Substitutions in a nanobody against heart fatty acid-binding protein

Heart fatty acid-binding protein carries fatty acids in a cavity enclosed by a beta barrel and capped by two helices. The site considered here takes in those helices, the neighboring loops and the strands lining the cavity.

The target sequence is: MADAFAGTWKLVDSKNFDDYMKSIGVGFATRQVASMTKPTTIIEINGDTIILKTQSTFKNTEISFKLGVELDKTTADDRKVKSTVTLDGGKLVHVQKWDGQETKLVRELVDGKLILTLTHNNVVCTRTYEKEA

The starting nanobody is: QVQLVESGGALVQPGGSLRLSCAASGFIPLTISSRWYRQAPGKEREWVAGIRDGDGSTKYEDSVKGRFTISRDDARNTVYLQMNSLKPEDTAVYYCAKLILPLGLPPQLYWGQGTQVTVSS

Predicted complex (target, then binder):
Amino acid sequence: MADAFAGTWKLVDSKNFDDYMKSIGVGFATRQVASMTKPTTIIEINGDTIILKTQSTFKNTEISFKLGVELDKTTADDRKVKSTVTLDGGKLVHVQKWDGQETKLVRELVDGKLILTLTHNNVVCTRTYEKEA
Amino acid sequence: QVQLVESGGALVQPGGSLRLSCAASGFIPLTISSRWYRQAPGKEREWVAGIRDGDGSTKYEDSVKGRFTISRDDARNTVYLQMNSLKPEDTAVYYCAKLILPLGLPPQLYWGQGTQVTVSS
């Protein structure tokens, strides 16, 4: 069940995040700021609806989705930003597609820690979060 | 809160030109691309042009190729849309958007408020 992911999670380790951001197309100046930022991720579960919040000193963001339901954004068809989230083998798997590209965000719980694996064009980033009390 | 603010929309005659600007009111981190969209009354918002943050490459919707040019001034955090040879069918509210990478979330579109362009005699 996705309920095990619920909570407030603080970033404690990050590997290859600059390479991931570079691969996805983020410019140099903003990558430097992001590499120094330790965001908090809040995961809330309400039935089959998952709310993901990211809180940091430069931007707070939130998305809401249902498992297995594709979200469309307002664009031309081949320019749509499409996102799905599924529970696969106990892992929360988020696939985002845009402009013929794809990034995959996989969340799993390992020894009470939340491991976020980000993949784009064979670049793999691992970000580790610990639950706040 | 950081805002994207479009300006430069006006009433112009067919064949005229306009330059739209999109200025950020503050720092917008982790931009993948900056984009222009437009929405005519009663229609869905449609993509017009885009510029990638990392390498500056551009792409255009077919109906505007050769007439519209997207550009940016990184020092001023401003993106432009030069619109030439305007036609009545270009009448729409034009929106600036940025595809951003939030920390711990997949890429998302972040929208401006819009600026009205009307092409009419």
């Amino acid at each position: 069940m996705a309920d095990a992911f619920a909570g407030t999670w603080k970033l404690v380790d990050s590997k290859n995040f600059d390479d991931y951001m570079k691969s996805i197309g983020v410019g140099f100046a903003t990558r430097q700021v992001a590499s120094m930022t330790k965001p908090t991720t809040i995961i809330e579960i309400n039935g089959d609806t998952i709310i993901l919040k990211t809180q940091s000193t430069f931007k707070n963001t939130e998305i809401s989705f249902k498992l297995g339901v594709e979200l469309d954004k307002t664009t031309a068809d081949d320019r749509k930003v499409k996102s799905t989230v599924t529970l696969d083998g106990g892992k929360l798997v988020h696939v985002q597609k845009w402009d013929g590209q794809e990034t995959k965000l996989v969340r799993e719980l390992v020894d009470g820690k939340l491991i976020l694996t980000l993949t784009h064009n064979n670049v793999v980033c691992t970000r580790t979060y610990e639950k706040e009390a | 809160q950081v805002q994207l603010v479009e300006s430069g929309g006006a009433l112009v005659q067919p064949g005229g030109s306009l330059r739209l600007s999109c200025a950020a009111s503050g720092f917008i981190p982790l931009t993948i691309s900056s984009r222009w969209y437009r929405q005519a009354p009663g229609k869905e918002r449609e993509w017009v042009a885009g510029i990638r943050d990392g390498d500056g490459s551009t792409k255009y919707e077919d109906s505007v190729k050769g007439r519209f040019t997207i550009s940016r001034d990184d020092a001023r955090n401003t993106v432009y849309l030069q619109m030439n040879s305007l036609k009545p069918e270009d009448t729409a509210v034009y929106y600036c958007a940025k595809l951003i990478l939030p920390l711990g979330l997949p890429p998302q579109l972040y929208w401006g408020q819009g600026t009205q362009v009307t092409v009419s005699s």

All structures and effects on binding are computed estimates, untested by experiment. Residues are numbered sequentially along each chain, without an antibody numbering scheme, and belong to the nanobody unless marked as the target's. At the start, CDR1 lies against the helical cap and CDR3 reaches among the strands. Each variant is made from the working design, the best one so far.

The first variant combines P to N at position 102 and P to R at position 106, both in CDR3. P102 rests on target T61, and P106 sits among target I63, H94, Q96 and L105. Following these substitutions, the target is predicted to be bound far worse than by the working design. No reliable pose emerges, and both are dropped. A long, charged arginine may fit poorly in a compact proline's place, and losing two prolines may loosen the loop, but the effects cannot be separated.

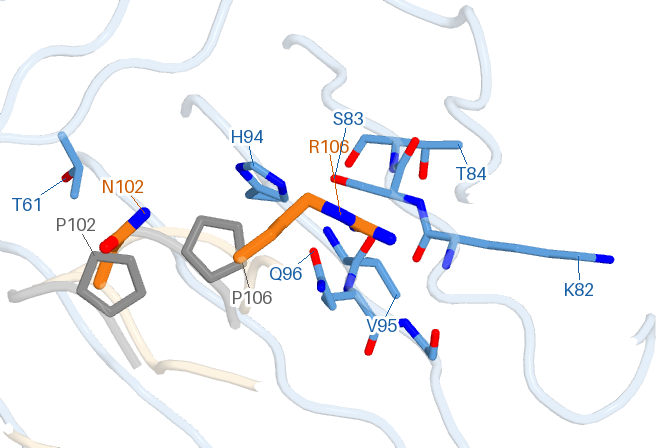
P to N at 102 and P to R at 106 are laid onto the earlier pose near target T61, H94 and Q96, with old side chains gray, new ones orange and target residues blue. Each close-up shows one of several predicted models, with close polar atoms joined by dashes; the text follows the consensus of the predictions, so the two can differ.

Next comes G to Q at position 104 in CDR3, where the glycine backbone hydrogen-bonds to target R107. Judged against the working design, the variant's modeled hold is neither firmer nor looser. Glutamine keeps that bond, packs against target P39, L116 and Y129, and hydrogen-bonds to the tyrosine. In CDR1, L30 gains target F58 but loses target M21, and F27 loses target T30. There seems to be room at 104, though losses elsewhere may offset the gain. Glycine stays.

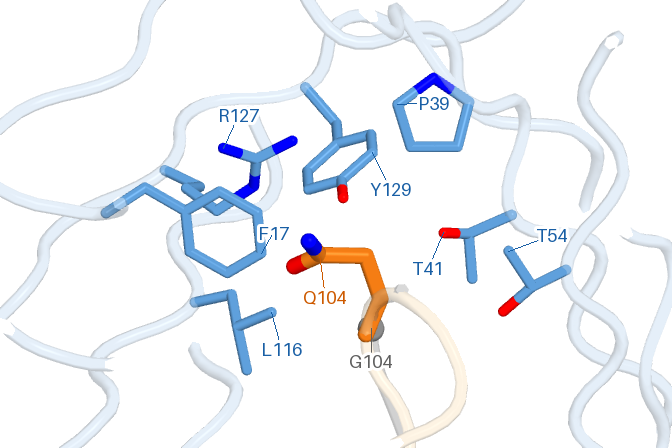
G to Q at 104 is shown with target P39, L116 and Y129.

P to T at position 107 replaces a CDR3 proline that touches target Q96, W98 and T103. Scored against the working design, its predicted binding is about equivalent. Threonine retains packing and a backbone hydrogen bond with target Q96, while the other two contacts and some packing elsewhere disappear. The backbone bond may matter more than the ring. Proline is retained.

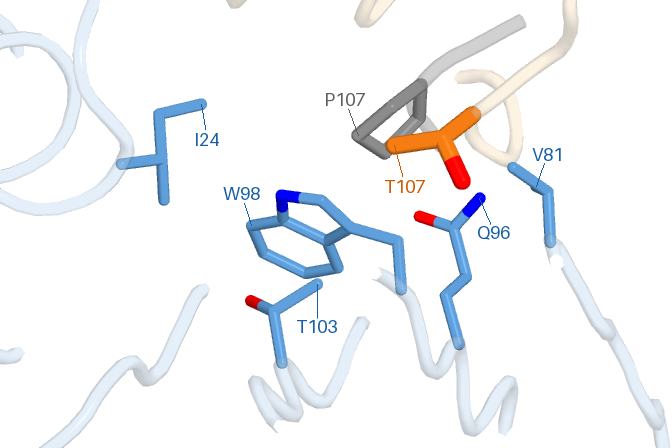
P to T at 107 is shown with target Q96, W98 and T103.

In CDR1, P to L at position 29 changes a residue lying against target F58. With this substitution, the target is expected to be bound better, and the variant becomes the working design. Leucine only grazes target T30, and F27 loses its packing there, so the contacts do not explain the gain. Removing proline's backbone constraint may let the loop settle differently.

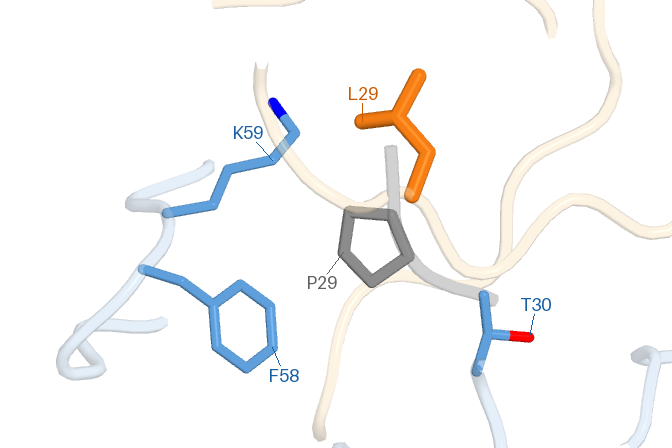
P to L at 29 is shown with target T30, F58 and K59.

F to R at position 27 alters a CDR1 residue that now just brushes target F58. Compared with the working design, the predicted hold is looser. Arginine makes only glancing contact with target F58 and K59, while L30, L103 and L105 each lose some packing. A positive charge beside the target's lysine may be unfavorable. Phenylalanine stays.

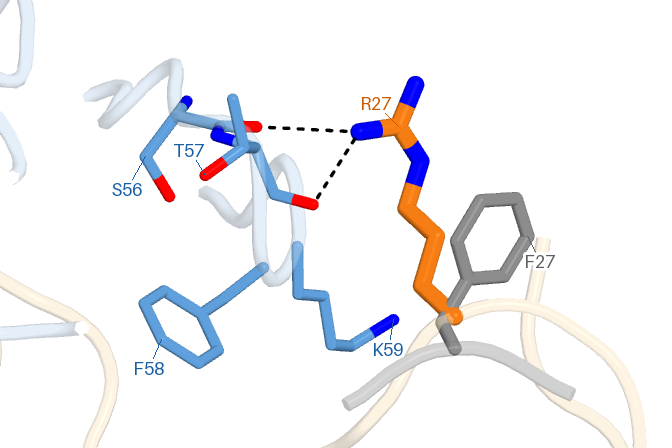
F to R at 27 is shown with target F58 and K59.

I to S at position 32 replaces the CDR1 side chain that packs against target I24 in the helical cap. Computed binding is judged far worse than the working design's. The variant finds no dependable pose and is discarded. A small, polar serine probably cannot cover this hydrophobic spot as isoleucine does.

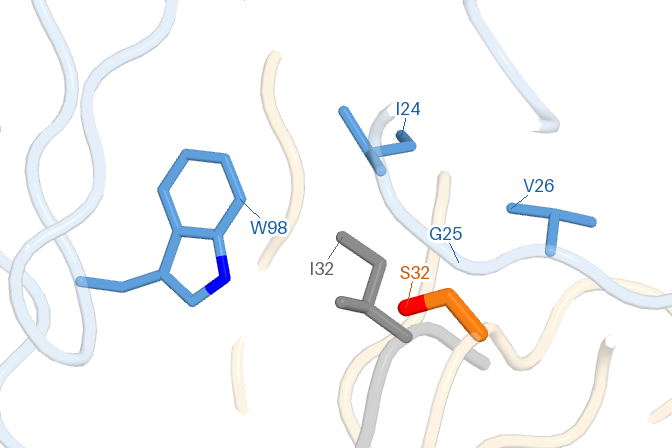
I to S at 32 is shown with target I24, G25 and V26.

In CDR2, R to Y at position 52 changes a residue that scarcely reaches target Q101. After the substitution, the target is predicted to be bound about as well as before. Tyrosine hydrogen-bonds to target D99 and Q101, but these bonds may do little more than replace bonds to water. Arginine is kept.

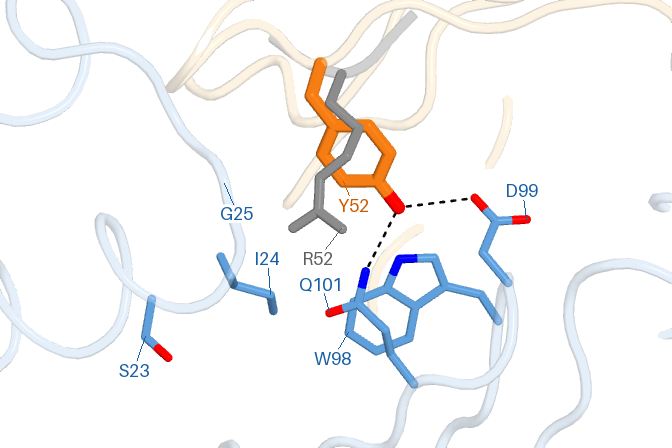
R to Y at 52 is shown with target D99 and Q101.

I to M at position 28 concerns a CDR1 residue in faint contact with target T30, V33 and F58. Against the working design, the modeled hold is firmer, and the substitution is carried forward. Methionine packs against target V33 and F58, and its backbone hydrogen-bonds to that of target K59. Its longer, unbranched side chain probably reaches this hydrophobic patch more easily while letting the backbones meet.

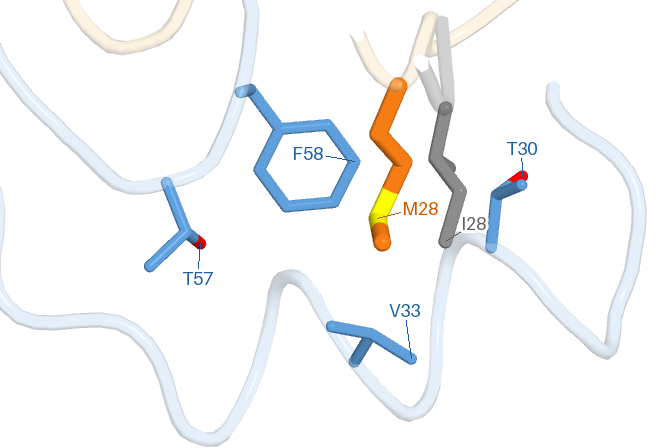
I to M at 28 is shown with target V33 and F58.

P to F at position 102 puts an aromatic ring where proline rests on target T61. Its predicted binding is judged worse than the working design's. Phenylalanine touches target K59 and T61, and Q108 and W111 gain contacts. However, M28 loses its backbone bond to target K59, and L103 and L105 lose some packing. The bulky ring may displace its neighbors, and proline stays.

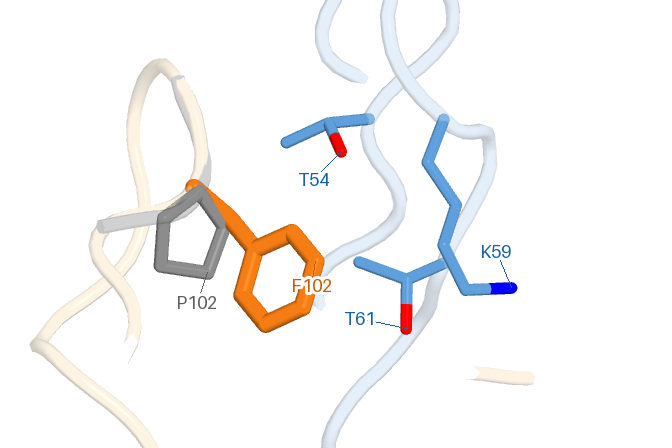
P to F at 102 is shown with target K59 and T61.

The next variant pairs L to N at position 30 with L to I at position 103. L30 in CDR1 nestles among target M21, V26, T30, A34 and F58. L103 in CDR3 touches target F17, T37, P39 and F58, with a backbone hydrogen bond to target T54. Following both substitutions, the target is expected to be bound far worse. No pose can be trusted, and the pair is dropped. A polar amide in the largely hydrophobic surroundings of position 30 is a plausible cause, though this variant does not isolate it.

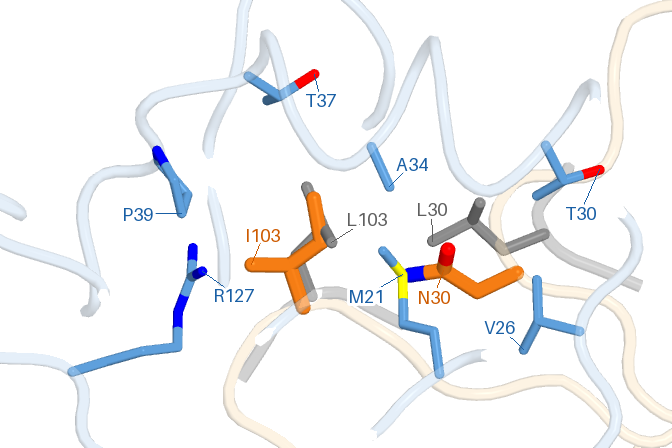
L to N at 30 and L to I at 103 are shown with target M21, V26, A34 and P39.

T to F at position 31 comes with I to A at position 32. T31 skims the target loop from G25 to G27, while I32 leans on target I24. Relative to the working design, the computed hold is far looser. Both new side chains make only marginal contact, L30 loses target M21, and D53 loses its hydrogen bond to the backbone of target G27. As with serine, shrinking position 32 may be costly, although phenylalanine could contribute. Neither is kept.

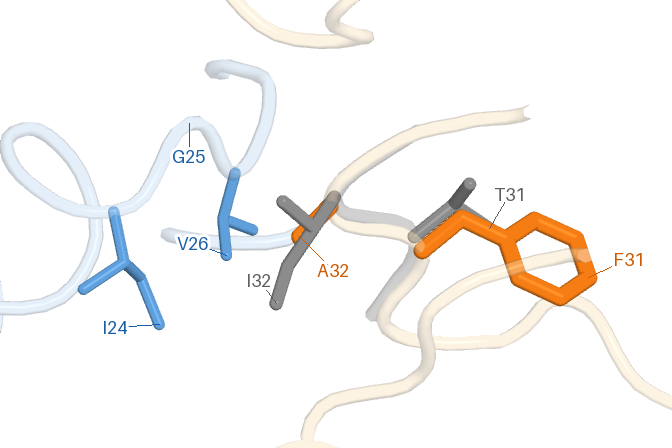
T to F at 31 and I to A at 32 are shown with target I24, G25 and V26.

L to N at position 103 is combined with L to R at position 105. L103 occupies the patch around target F17 and P39, and L105 lies against target L52, T54, T61 and I63. Predicted binding is judged far worse than the working design's. The variant has no convincing pose and is set aside. Burying polar and charged groups in place of two leucines is probably expensive.

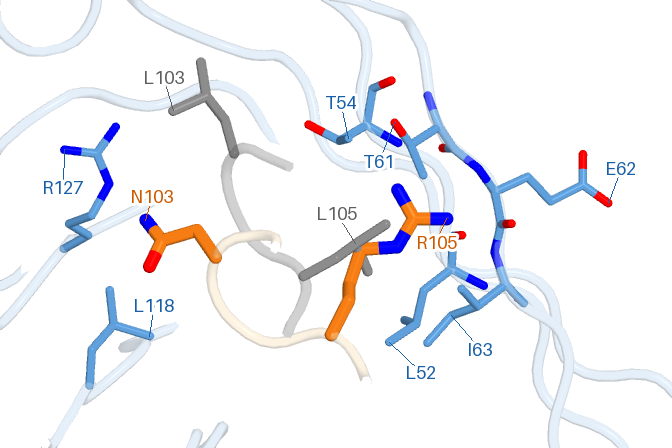
L to N at 103 and L to R at 105 are laid onto the earlier pose near target L52, T54, I63 and R127.

Another variant joins L to N at position 103 with P to Y at position 106, changing the residues beside target F17 and H94, respectively. With this pair, the target is predicted to be bound far worse. No reliable pose is found, and the working design stands. Lost hydrophobic packing at 103, crowding at 106, or both could be responsible.

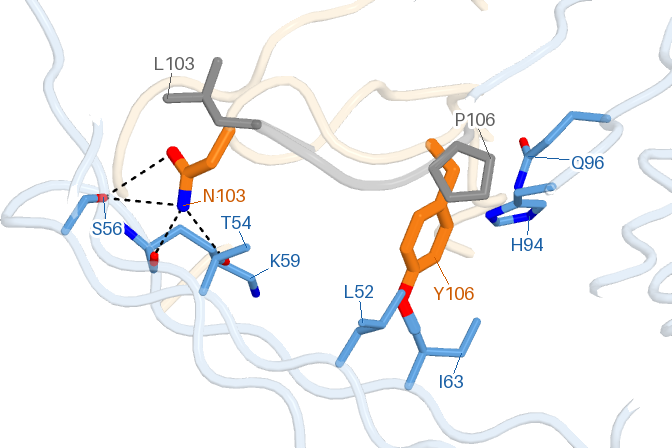
L to N at 103 and P to Y at 106 are shown with target T54, I63, H94 and Q96.

P to L at position 102 is paired with G to D at position 104. The proline touches target T61, and the glycine backbone bonds to target R107. Judged against the working design, the modeled hold is looser. Both contacts survive, and aspartate adds a salt bridge to target R127, a hydrogen bond to target Y129 and nearby packing. Yet V2 and M28 lose their interactions with target K59, and L30 loses target M21. The M28 bond also vanishes with phenylalanine at 102, suggesting that replacing this proline disturbs CDR1. The pair is dropped.

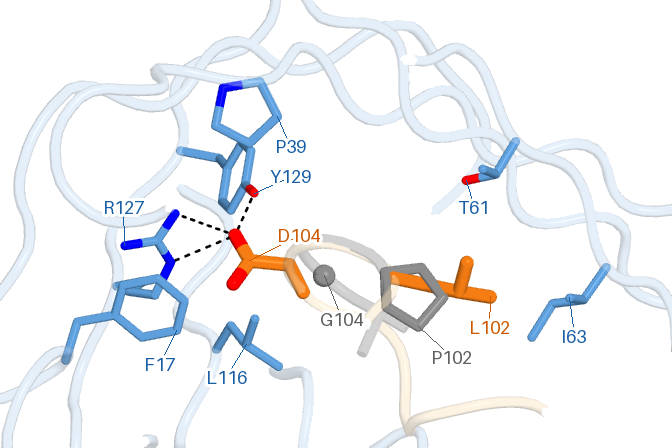
P to L at 102 and G to D at 104 are shown with target T61, R127 and Y129.

L to I at position 103 now accompanies G to D at position 104. The leucine packs against target F17, T37, P39 and F58, next to the glycine's bond with target R107. Computed binding is judged better than the working design's, and both substitutions are carried forward. Isoleucine keeps all of leucine's contacts except target T37. Aspartate keeps the backbone bond, packs against target L116, and again forms the salt bridge to target R127 and hydrogen bond to target Y129, this time without losses elsewhere. Charge pairing is a plausible source of the gain, but neither substitution is tested alone.

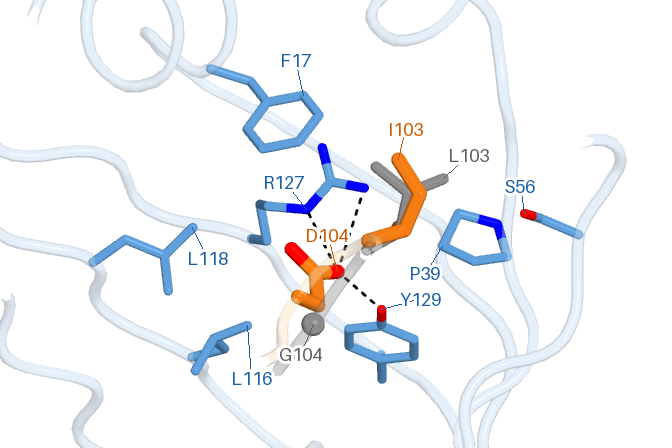
L to I at 103 and G to D at 104 are shown with target F17, P39, R127 and Y129.

Y to V at position 110 shortens a CDR3 residue that lightly touches target K59 and T61. Following this substitution, the target is expected to be bound about as well as by the working design. Valine makes no lasting contact, and P106 loses target I63. The position appears peripheral, and tyrosine stays.

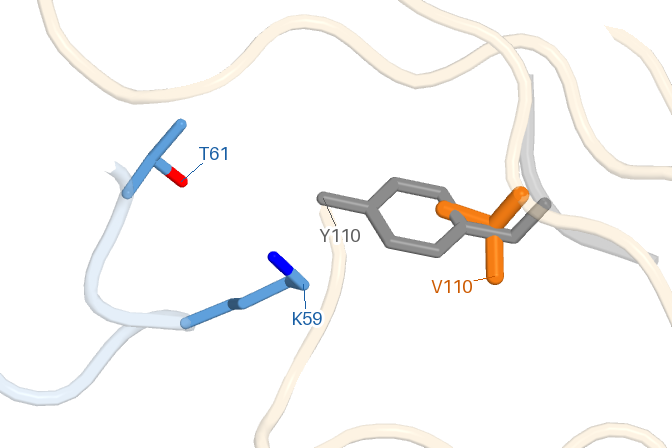
Y to V at 110 is shown with target K59 and T61.

The best design overall carries I to M at position 28, P to L at position 29, L to I at position 103 and G to D at position 104. It is predicted to bind far better than the start, with moderate confidence in the modeled interface.

Its sequence is: QVQLVESGGALVQPGGSLRLSCAASGFMLLTISSRWYRQAPGKEREWVAGIRDGDGSTKYEDSVKGRFTISRDDARNTVYLQMNSLKPEDTAVYYCAKLILPIDLPPQLYWGQGTQVTVSS

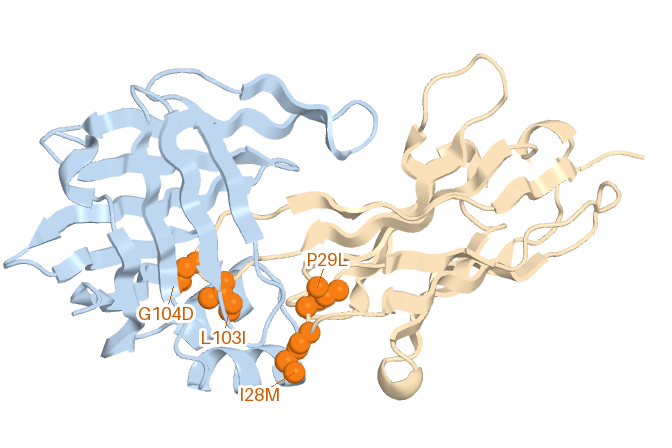
The final complex is shown with the target pale blue, the nanobody pale orange and the substituted side chains as orange spheres.

For this target, the predictions favor a hydrophobic CDR1 against the cap and adjacent loops: methionine at 28 reaching target V33 and F58, leucine at 29, which ends up against target K59, leucine at 30, and isoleucine at 32 covering target I24. In the cavity, they favor aliphatic side chains at 103 and 105 between compact prolines at 102 and 106. Alongside isoleucine at 103, they favor aspartate at 104, facing target R127 and Y129. Positions 52, 107 and 110 tolerate the substitutions tried.

The predictions disfavor shrinking position 32, arginine at 27, bulky replacements for the prolines at 102 and 106, and polar or charged groups at 30, 103, 105 and 106, although much of that evidence comes from paired substitutions. They tend to reward new contacts when the existing ones in both loops survive.